The target is a bacterial HIT domain-containing protein.

Target sequence: MFERYTPDIDAYVKRVRSGPCFVCGIVSRDSAFPDHHIVYEDEGAIAFLAMNPTQHGYTLVAPKEHREQVADDFTVEEYLGLQRVVHRVAEAVRAEAQAERVYILSLGSNQGNAHVHWHVVPLPPDTPYEEQQFAAVMLETAGALKIPDEEKAALAARIGQRIERS

Starting minibinder sequence: MKEVKVDLLFKQVYDERELLYLKINVIDDEGKEKENQTLVTVPKAENVKAEVEFLGDGSAVINVNGKKLKVRIEDDQLYWVEV

Structure prediction before any mutation:
């Protein structure tokens, strides 16, 4: 069982609002954004483990191009293409994290992260009913997991390999 | 660590259980305050009671109505885990 902590959200928001987009940074392999665990990448989309995960296997799926409106900045075809990636990632995340279910959501830029992304959040089995849904997803209610890097790398590799087989 | 304070910010009552929203404040050996918030699910009870046991390794165990959380500080960051 991993320990939890509360990340410094005010410092994070300040960096995101005054600095470069973290998704674009990961896509370009910018040295300012090291230590990311990518599980899937194609010409239009990328998926990687969240930096402040509230559940082990918490994954983000994003378009590589910087788009800010989850519907209005995409054609139907672009949106559906991204949803195929979300579906593939979610199936692999559920299986490799051994989750009871997966939550899928896109929230937008409230805290300065304007680059569109979908959260794919695996819910562990036997999570108390009262702690499910948003209580399990949000940093403010669950806190972030302190996960050793080798555990992150191992799960990311299993997820990626399952996606390749799918 | 020198002090651990547990405050109940909010509770939501269900038939047999309560969801407690807790604020945990820890003062480290240098007198710096660290704060975390977390949720725990406990059996329904008339009163919320928190007990703190300091361990010899610089960590502590908080017992809130039977739910035990171990807390520690590393690199100026407060960590917790259910035990």
């Amino acid at each position: 069982m991993f320990e939890r902590y509360t990340p410094d959200i005010d410092a994070y928001v300040k960096r995101v609002r005054s600095g470069p987009c973290f998704v674009c940074g990961i896509v370009s392999r910018d040295s300012a954004f090291p230590d990311h665990h990518i599980v899937y990448e194609d010409e239009g989309a990328i998926a990687f483990l969240a930096m402040n995960p509230t559940q082990h296997g918490y994954t983000l799926v994003a378009p590589k191009e910087h788009r800010e409106q989850v519907a209005d900045d995409f054609t139907v075809e672009e949106y559906l293409g991204l949803q195929r990636v979300v579906h593939r990632v979610a199936e692999a995340v559920r299986a490799e994290a051994q989750a009871e279910r997966v939550y899928i959501l896109s929230l937008g830029s409230n805290q300065g992260n304007a680059h569109v992304h979908w959260h794919v959040v695996p819910l562990p089995p036997d999570t108390p009913y009262e702690e499910q849904q948003f209580a399990a997803v949000m940093l403010e209610t669950a806190g972030a997991l302190k996960i050793p890097d080798e555990e992150k790398a191992a799960l990311a590799a299993r997820i990626g390999q399952r996606i390749e087989r799918s | 660590m020198k002090e651990v304070k547990v405050d109940l910010l909010f509770k939501q009552v269900y038939d047999e259980r309560e969801l407690l929203y807790l604020k945990i404040n820890v003062i480290d050996d240098e007198g710096k305050e660290k704060e975390n918030q977390t949720l725990v699910t406990v059996p329904k009870a008339e009163n919320v009671k928190a007990e703190v046991e300091f361990l010899g390794d610089g960590s502590a165990v908080i017992n809130v109505n039977g739910k035990k959380l171990k807390v520690r500080i590393e690199d100026d960051q407060l960590y917790w885990v259910e035990v």

All structures and binding effects described here are computed predictions, not experimental measurements.

## Design 1: position 79

The binder's Y79 rests against the target's E3, Y5 and K146. What is the predicted consequence of Y to W at position 79 for target engagement?

Probably much weaker engagement, so the starting design remains the running best. The variant cannot be placed reliably on the target. The larger indole ring may not fit the space that tyrosine occupies.

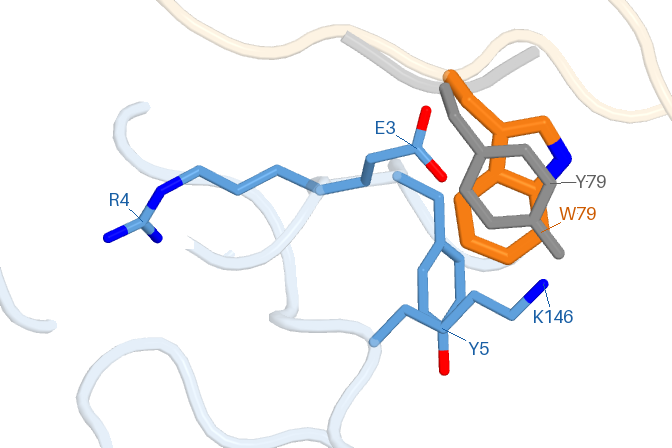
Y to W at position 79, with the old side chain in gray, the new one in orange, and target E3, R4, Y5 and K146 in blue. Throughout, dashed lines are the polar contacts of just the one model drawn; the text follows the consensus of the predictions, so the two can differ.

## Design 2: positions 77 and 78

Binder Q77 lies against target Y5, while binder L78 only grazes target R4 and Y5. Is Q to N at position 77, with L to M at position 78, predicted to strengthen or weaken binding?

The pair is predicted to weaken it and is dropped. N77 only brushes target Y5 and T6, and M78 is as peripheral as leucine. Asparagine's shorter reach is a plausible cause, though the mutations' effects cannot be separated.

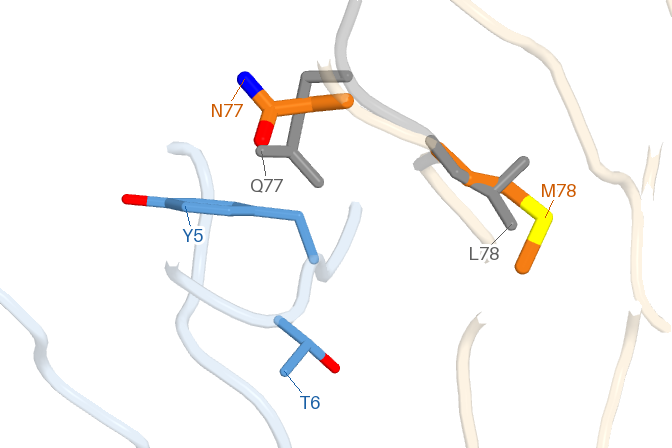
Q to N at position 77 and L to M at position 78, with target Y5 and T6.

## Design 3: position 19

Binder L19 leans on target E130. Is predicted binding gained or reduced with L to A at position 19?

Neither; it is about unchanged, and leucine stays. Alanine still contacts E130, suggesting that a small side chain suffices. Elsewhere, binder T38 gains a hydrogen bond to the backbone of target T141, while binder N36 loses its bond to the side chain of target T6.

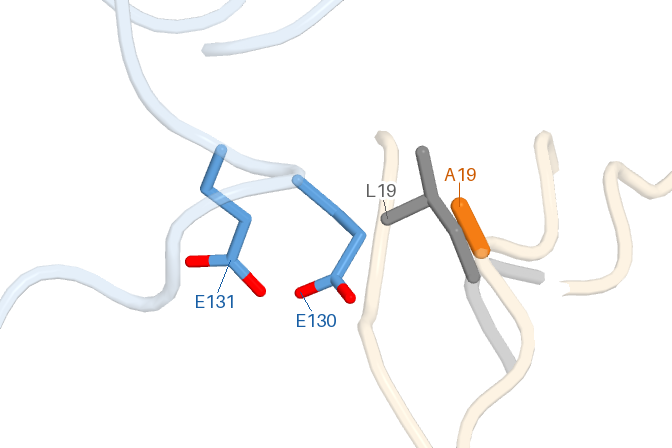
L to A at position 19, with target E130 and E131.

## Design 4: position 72

Binder R72 lies against target E3 and forms a salt bridge with it, but also sits near the target's positive K146. What does R to L at position 72 mean for predicted engagement?

Probably a large loss, so arginine stays. No dependable bound arrangement emerges. Leucine cannot pair with glutamate, and losing that attraction likely outweighs any relief from repulsion by K146.

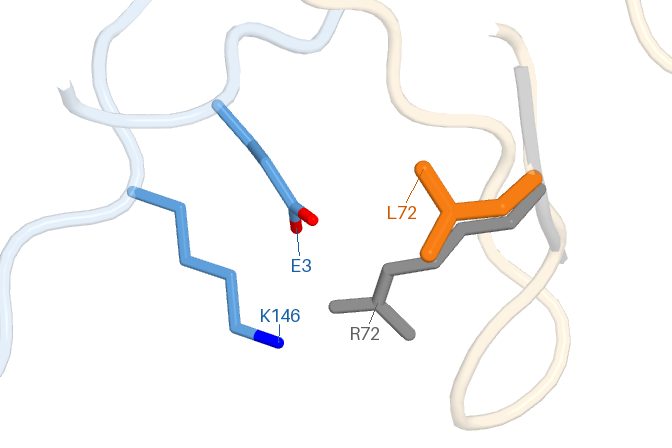
R to L at position 72, with target E3 and K146.

## Design 5: position 77

In the running best, Q77 rests on target Y5. Is Q to D at position 77 predicted to strengthen or weaken binding?

It is predicted to weaken it and is not kept. D77 makes no lasting contact with the target. Aspartate, like asparagine, is a carbon shorter than glutamine, which again points to reach.

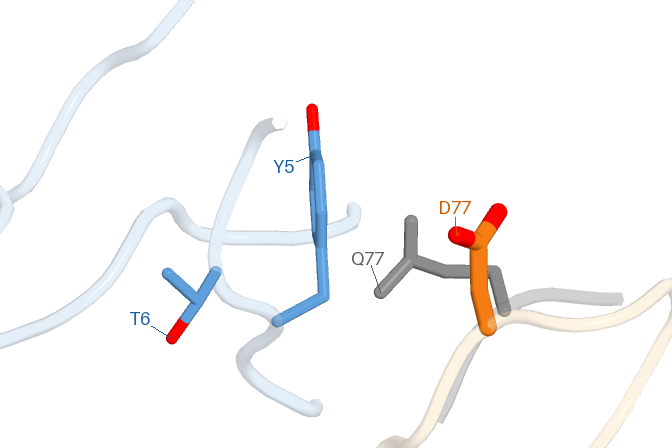
Q to D at position 77, with target Y5 and T6.

## Design 6: position 41

Binder T41 hydrogen-bonds to target E131 through both backbone and side chain. Is modelled binding gained or reduced with T to I at position 41?

Reduced, so threonine stays. Isoleucine sits against target E130 and E131, but the hydrogen bonds are gone. A hydroxyl seems to suit this acidic patch better than hydrocarbon does.

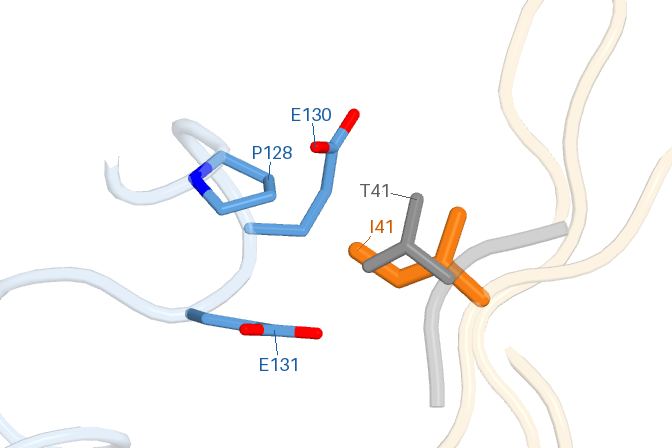
T to I at position 41, with target P128, E130 and E131.

## Design 7: positions 79 and 82

Binder Y79 contacts target E3, Y5 and K146, whereas binder E82 hardly reaches target M1. What is the expected consequence for engagement of Y to A at position 79 with E to R at position 82?

Probably much weaker engagement, and both are discarded. No convincing complex is predicted. Removing the tyrosine ring is the likelier cause, although the charge reversal may contribute.

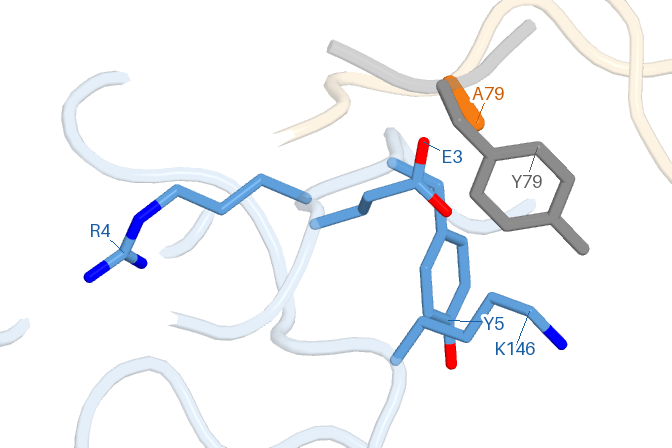
Y to A at position 79, with the variant overlaid on the earlier design's pose beside target E3, R4, Y5 and K146.

## Design 8: positions 19 and 38

Binder L19 touches target E130, and binder T38 skims target T141. Is L to F at position 19, with T to L at position 38, predicted to strengthen or weaken binding?

The pair is predicted to weaken it greatly, and neither is kept. The binder's placement becomes uncertain. Phenylalanine may crowd the target helix carrying E130, or leucine may be a poor substitute for the small, polar T38.

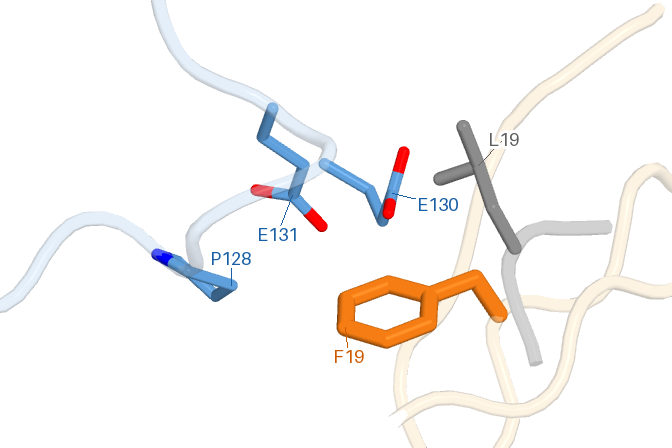
L to F at position 19, with target P128, E130 and E131.

## Design 9: position 17

Binder R17 forms a salt bridge with target E130. Is predicted binding gained or reduced with R to M at position 17?

Reduced, so arginine remains. M17 makes only glancing contact with E130. Methionine is long but neutral, which suggests that the positive charge matters here.

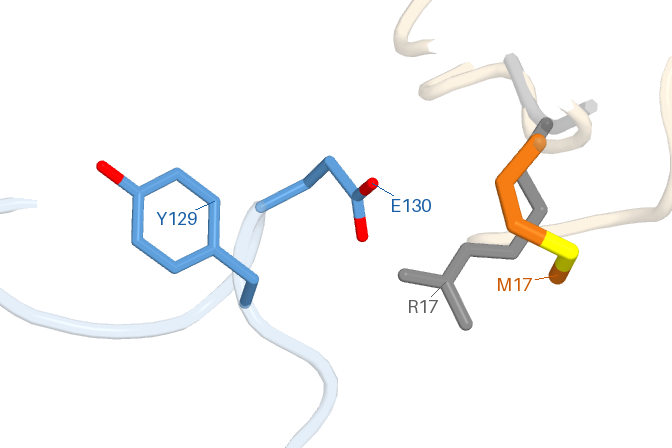
R to M at position 17, with target Y129 and E130.

## Design 10: positions 78 and 81

Binder L78 grazes target R4 and Y5, and binder V81 rests on target M1 and E3. How is engagement predicted to respond to L to Y at position 78 with V to K at position 81?

Probably with no real change, and the running best stands. Y78 only brushes target R4, Y5 and T6, while K81 keeps the contact with E3 but not M1. Binder Y21 loses its hydrogen bond to the backbone of target E140. The mutations may each be neutral, or may offset each other.

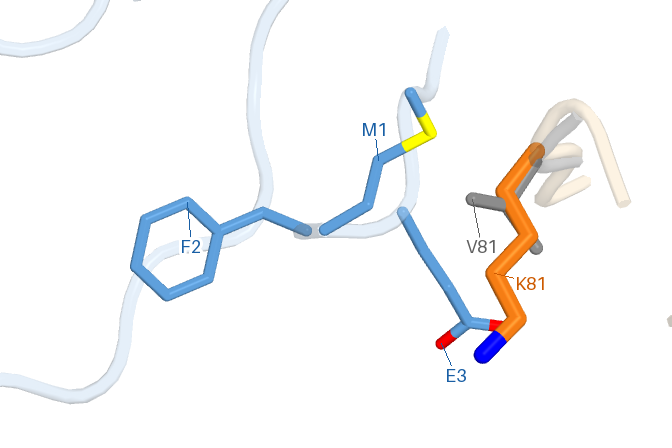
V to K at position 81, with target M1, F2 and E3.

## Design 11: position 14

Y14, in a binder loop, lies against target E130. Is Y to D at position 14 predicted to strengthen or weaken binding?

Neither; predicted binding stays about the same, and tyrosine is retained. D14 brings a negative charge near E130, while binder T41 gains contact with target P128. Loop flexibility or surrounding water may soften the repulsion.

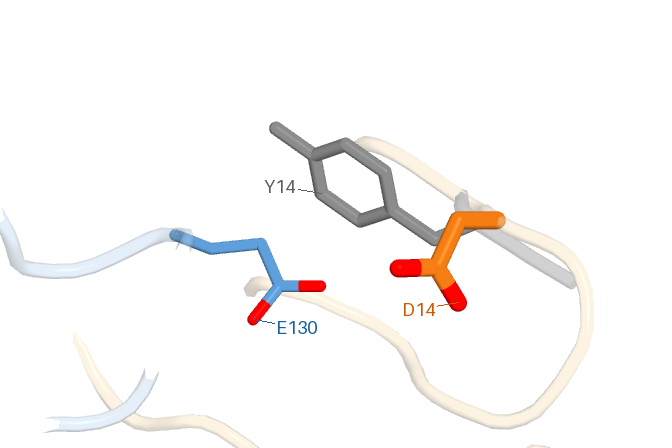
Y to D at position 14, with target E130.

## Design 12: position 36

N36, on the binder's third strand, hydrogen-bonds to the backbone and side chain of target T6. Is predicted binding gained or reduced with N to T at position 36?

Gained, and this design becomes the running best. T36 keeps only the bond to the T6 side chain, so the contacts do not explain the gain. Threonine's preference for β-strands may help steady the binder.

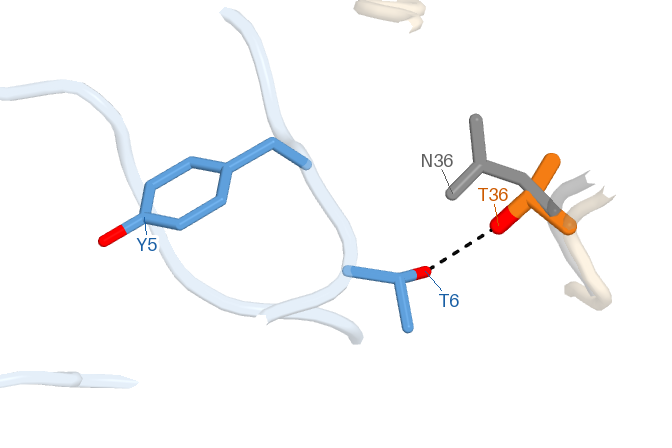
N to T at position 36, with target Y5 and T6.

## Design 13: position 77

The running best, now carrying T36, still sets Q77 against target Y5. What is the predicted consequence of Q to M at position 77 for engagement?

Probably no change, so glutamine stays. Methionine keeps the Y5 contact, and binder L39 gains a backbone hydrogen bond with target T141. Since the designs with shorter asparagine or aspartate fare worse, length seems more important here than the amide.

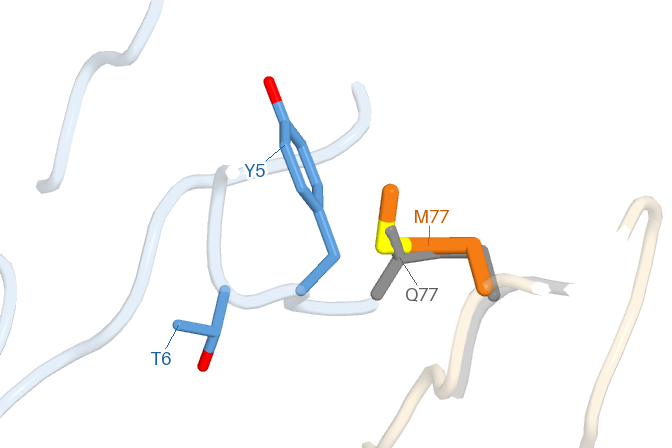
Q to M at position 77, with target Y5 and T6.

## Design 14: position 78

Binder L78 has only marginal contact with target R4 and Y5. Is L to F at position 78 predicted to strengthen or weaken binding?

It is predicted to weaken it, so leucine stays. F78 merely skims target R4, Y5 and T6, much as tyrosine does in design 10. These contacts offer no clear reason for the loss.

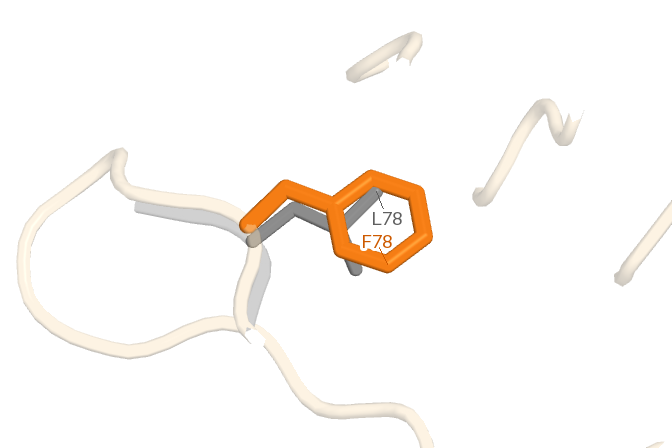
L to F at position 78, with no target residue close enough to be drawn.

## Design 15: positions 37 and 81

Binder Q37 just reaches target E140, and binder V81 contacts target M1 and E3. Is computed binding gained or reduced with Q to K at position 37 plus V to K at position 81?

Gained, and both lysines join T36 in the running best. K37 lightly touches target E140 and T141, and K81 lies against E3. Binder L39 gains a backbone-to-backbone hydrogen bond with target T141, and binder Q77 now bonds to the backbone of target T6. Positive charge near the glutamates may help, but neither lysine forms a salt bridge, and neither can be credited alone.

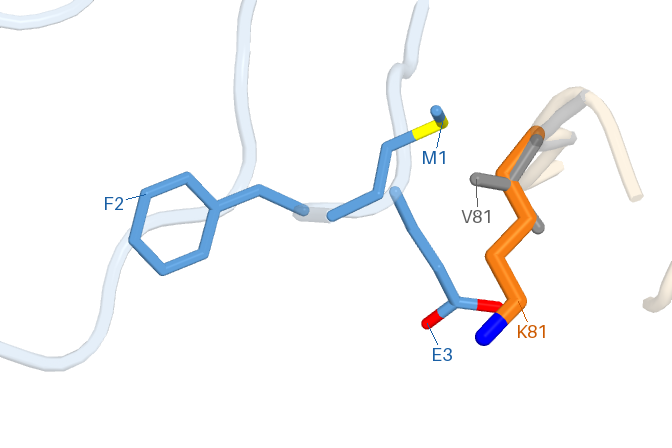
V to K at position 81, with target M1, F2 and E3.

## Design 16: position 19

Binder L19 still rests on target E130. What does L to N at position 19 mean for predicted engagement?

Probably much weaker engagement, so the mutation is dropped. N19 holds no stable contact with the target. Binder Y14 leaves E130, and binder Y21 and T36 lose their hydrogen bonds to target E140 and T6, respectively. A new salt bridge between binder K67 and target E131 does not compensate. Because alanine is tolerated, polarity is a likelier problem than lost bulk.

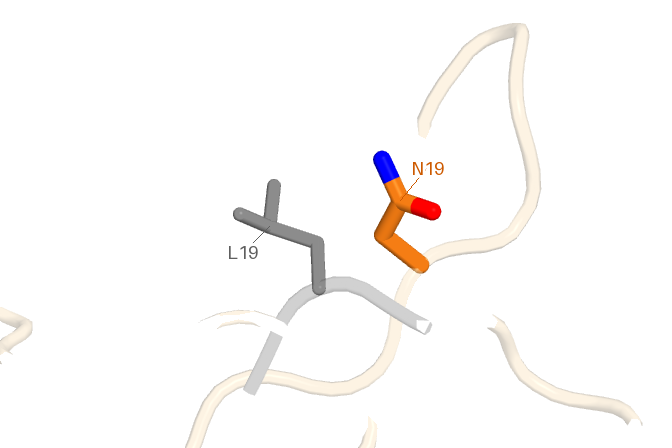
L to N at position 19, with the old binder overlaid on the new pose and no target residue near enough to be drawn.

## Design 17: position 39

L39, on the binder's third strand, contacts target A135 and T141 and shares a backbone hydrogen bond with T141. Is L to V at position 39 predicted to strengthen or weaken binding?

It is predicted to strengthen it, giving a new running best. Valine lets go of A135 but keeps the packing and hydrogen bond with T141. Binder Y14, R17 and L19 gain packing against target Y129, E130 and E131, respectively, although binder Y21 loses its bond to the backbone of target E140. The smaller, strand-favoring valine may let the binder settle closer to the target helix.

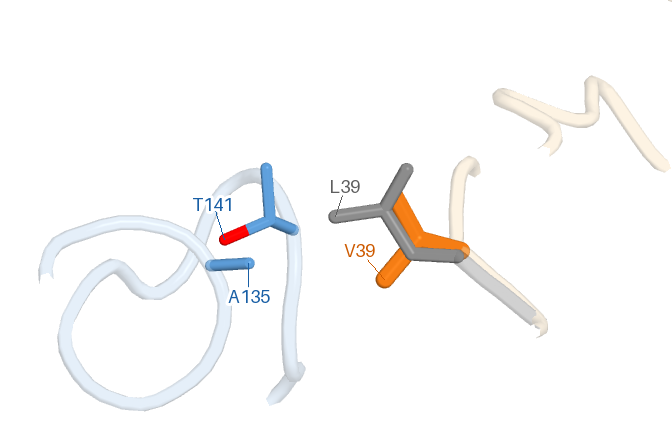
L to V at position 39, with target A135 and T141.

## What the predictions favor

The overall best is design 17, which is predicted to bind far better than the start. It carries N to T at position 36, Q to K at position 37, L to V at position 39 and V to K at position 81.

Final sequence: MKEVKVDLLFKQVYDERELLYLKINVIDDEGKEKETKTVVTVPKAENVKAEVEFLGDGSAVINVNGKKLKVRIEDDQLYWKEV

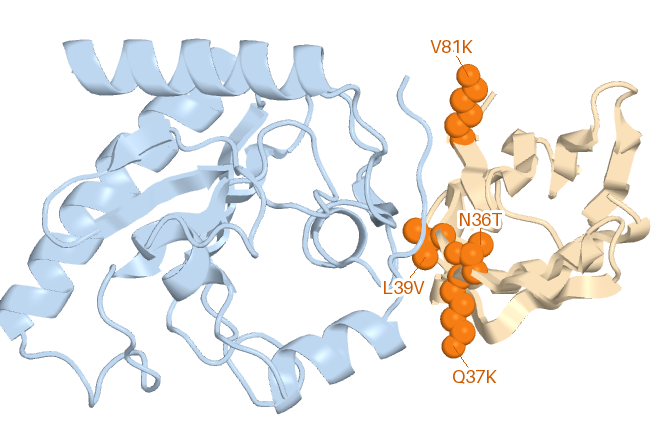
The whole final complex, with the target in pale blue, the binder in pale orange and side chains that differ from the start as orange spheres.

Along the target's N-terminal loop, the predictions favor a binder with arginine at 72 to pair with target E3, tyrosine at 79, a side chain at 77 long enough to reach target Y5, and threonine at 36 beside target T6. Binder W80 pairs its backbone with target R4, though no substitute is tested.

At the target's acidic E130 and E131, they favor a positive charge at binder position 17, a modest nonpolar side chain at 19 and a hydroxyl at 41. Beside target T141, compact valine is preferred to leucine at 39. Lysines at 37 and 81 are favored as a pair.

The predictions argue against removing the charge at binder position 17 or 72, shortening 77, or placing asparagine at 19, isoleucine at 41, phenylalanine at 78 or tryptophan at 79. Phenylalanine at 19 and alanine at 79 also look risky, though each is tried only alongside another mutation.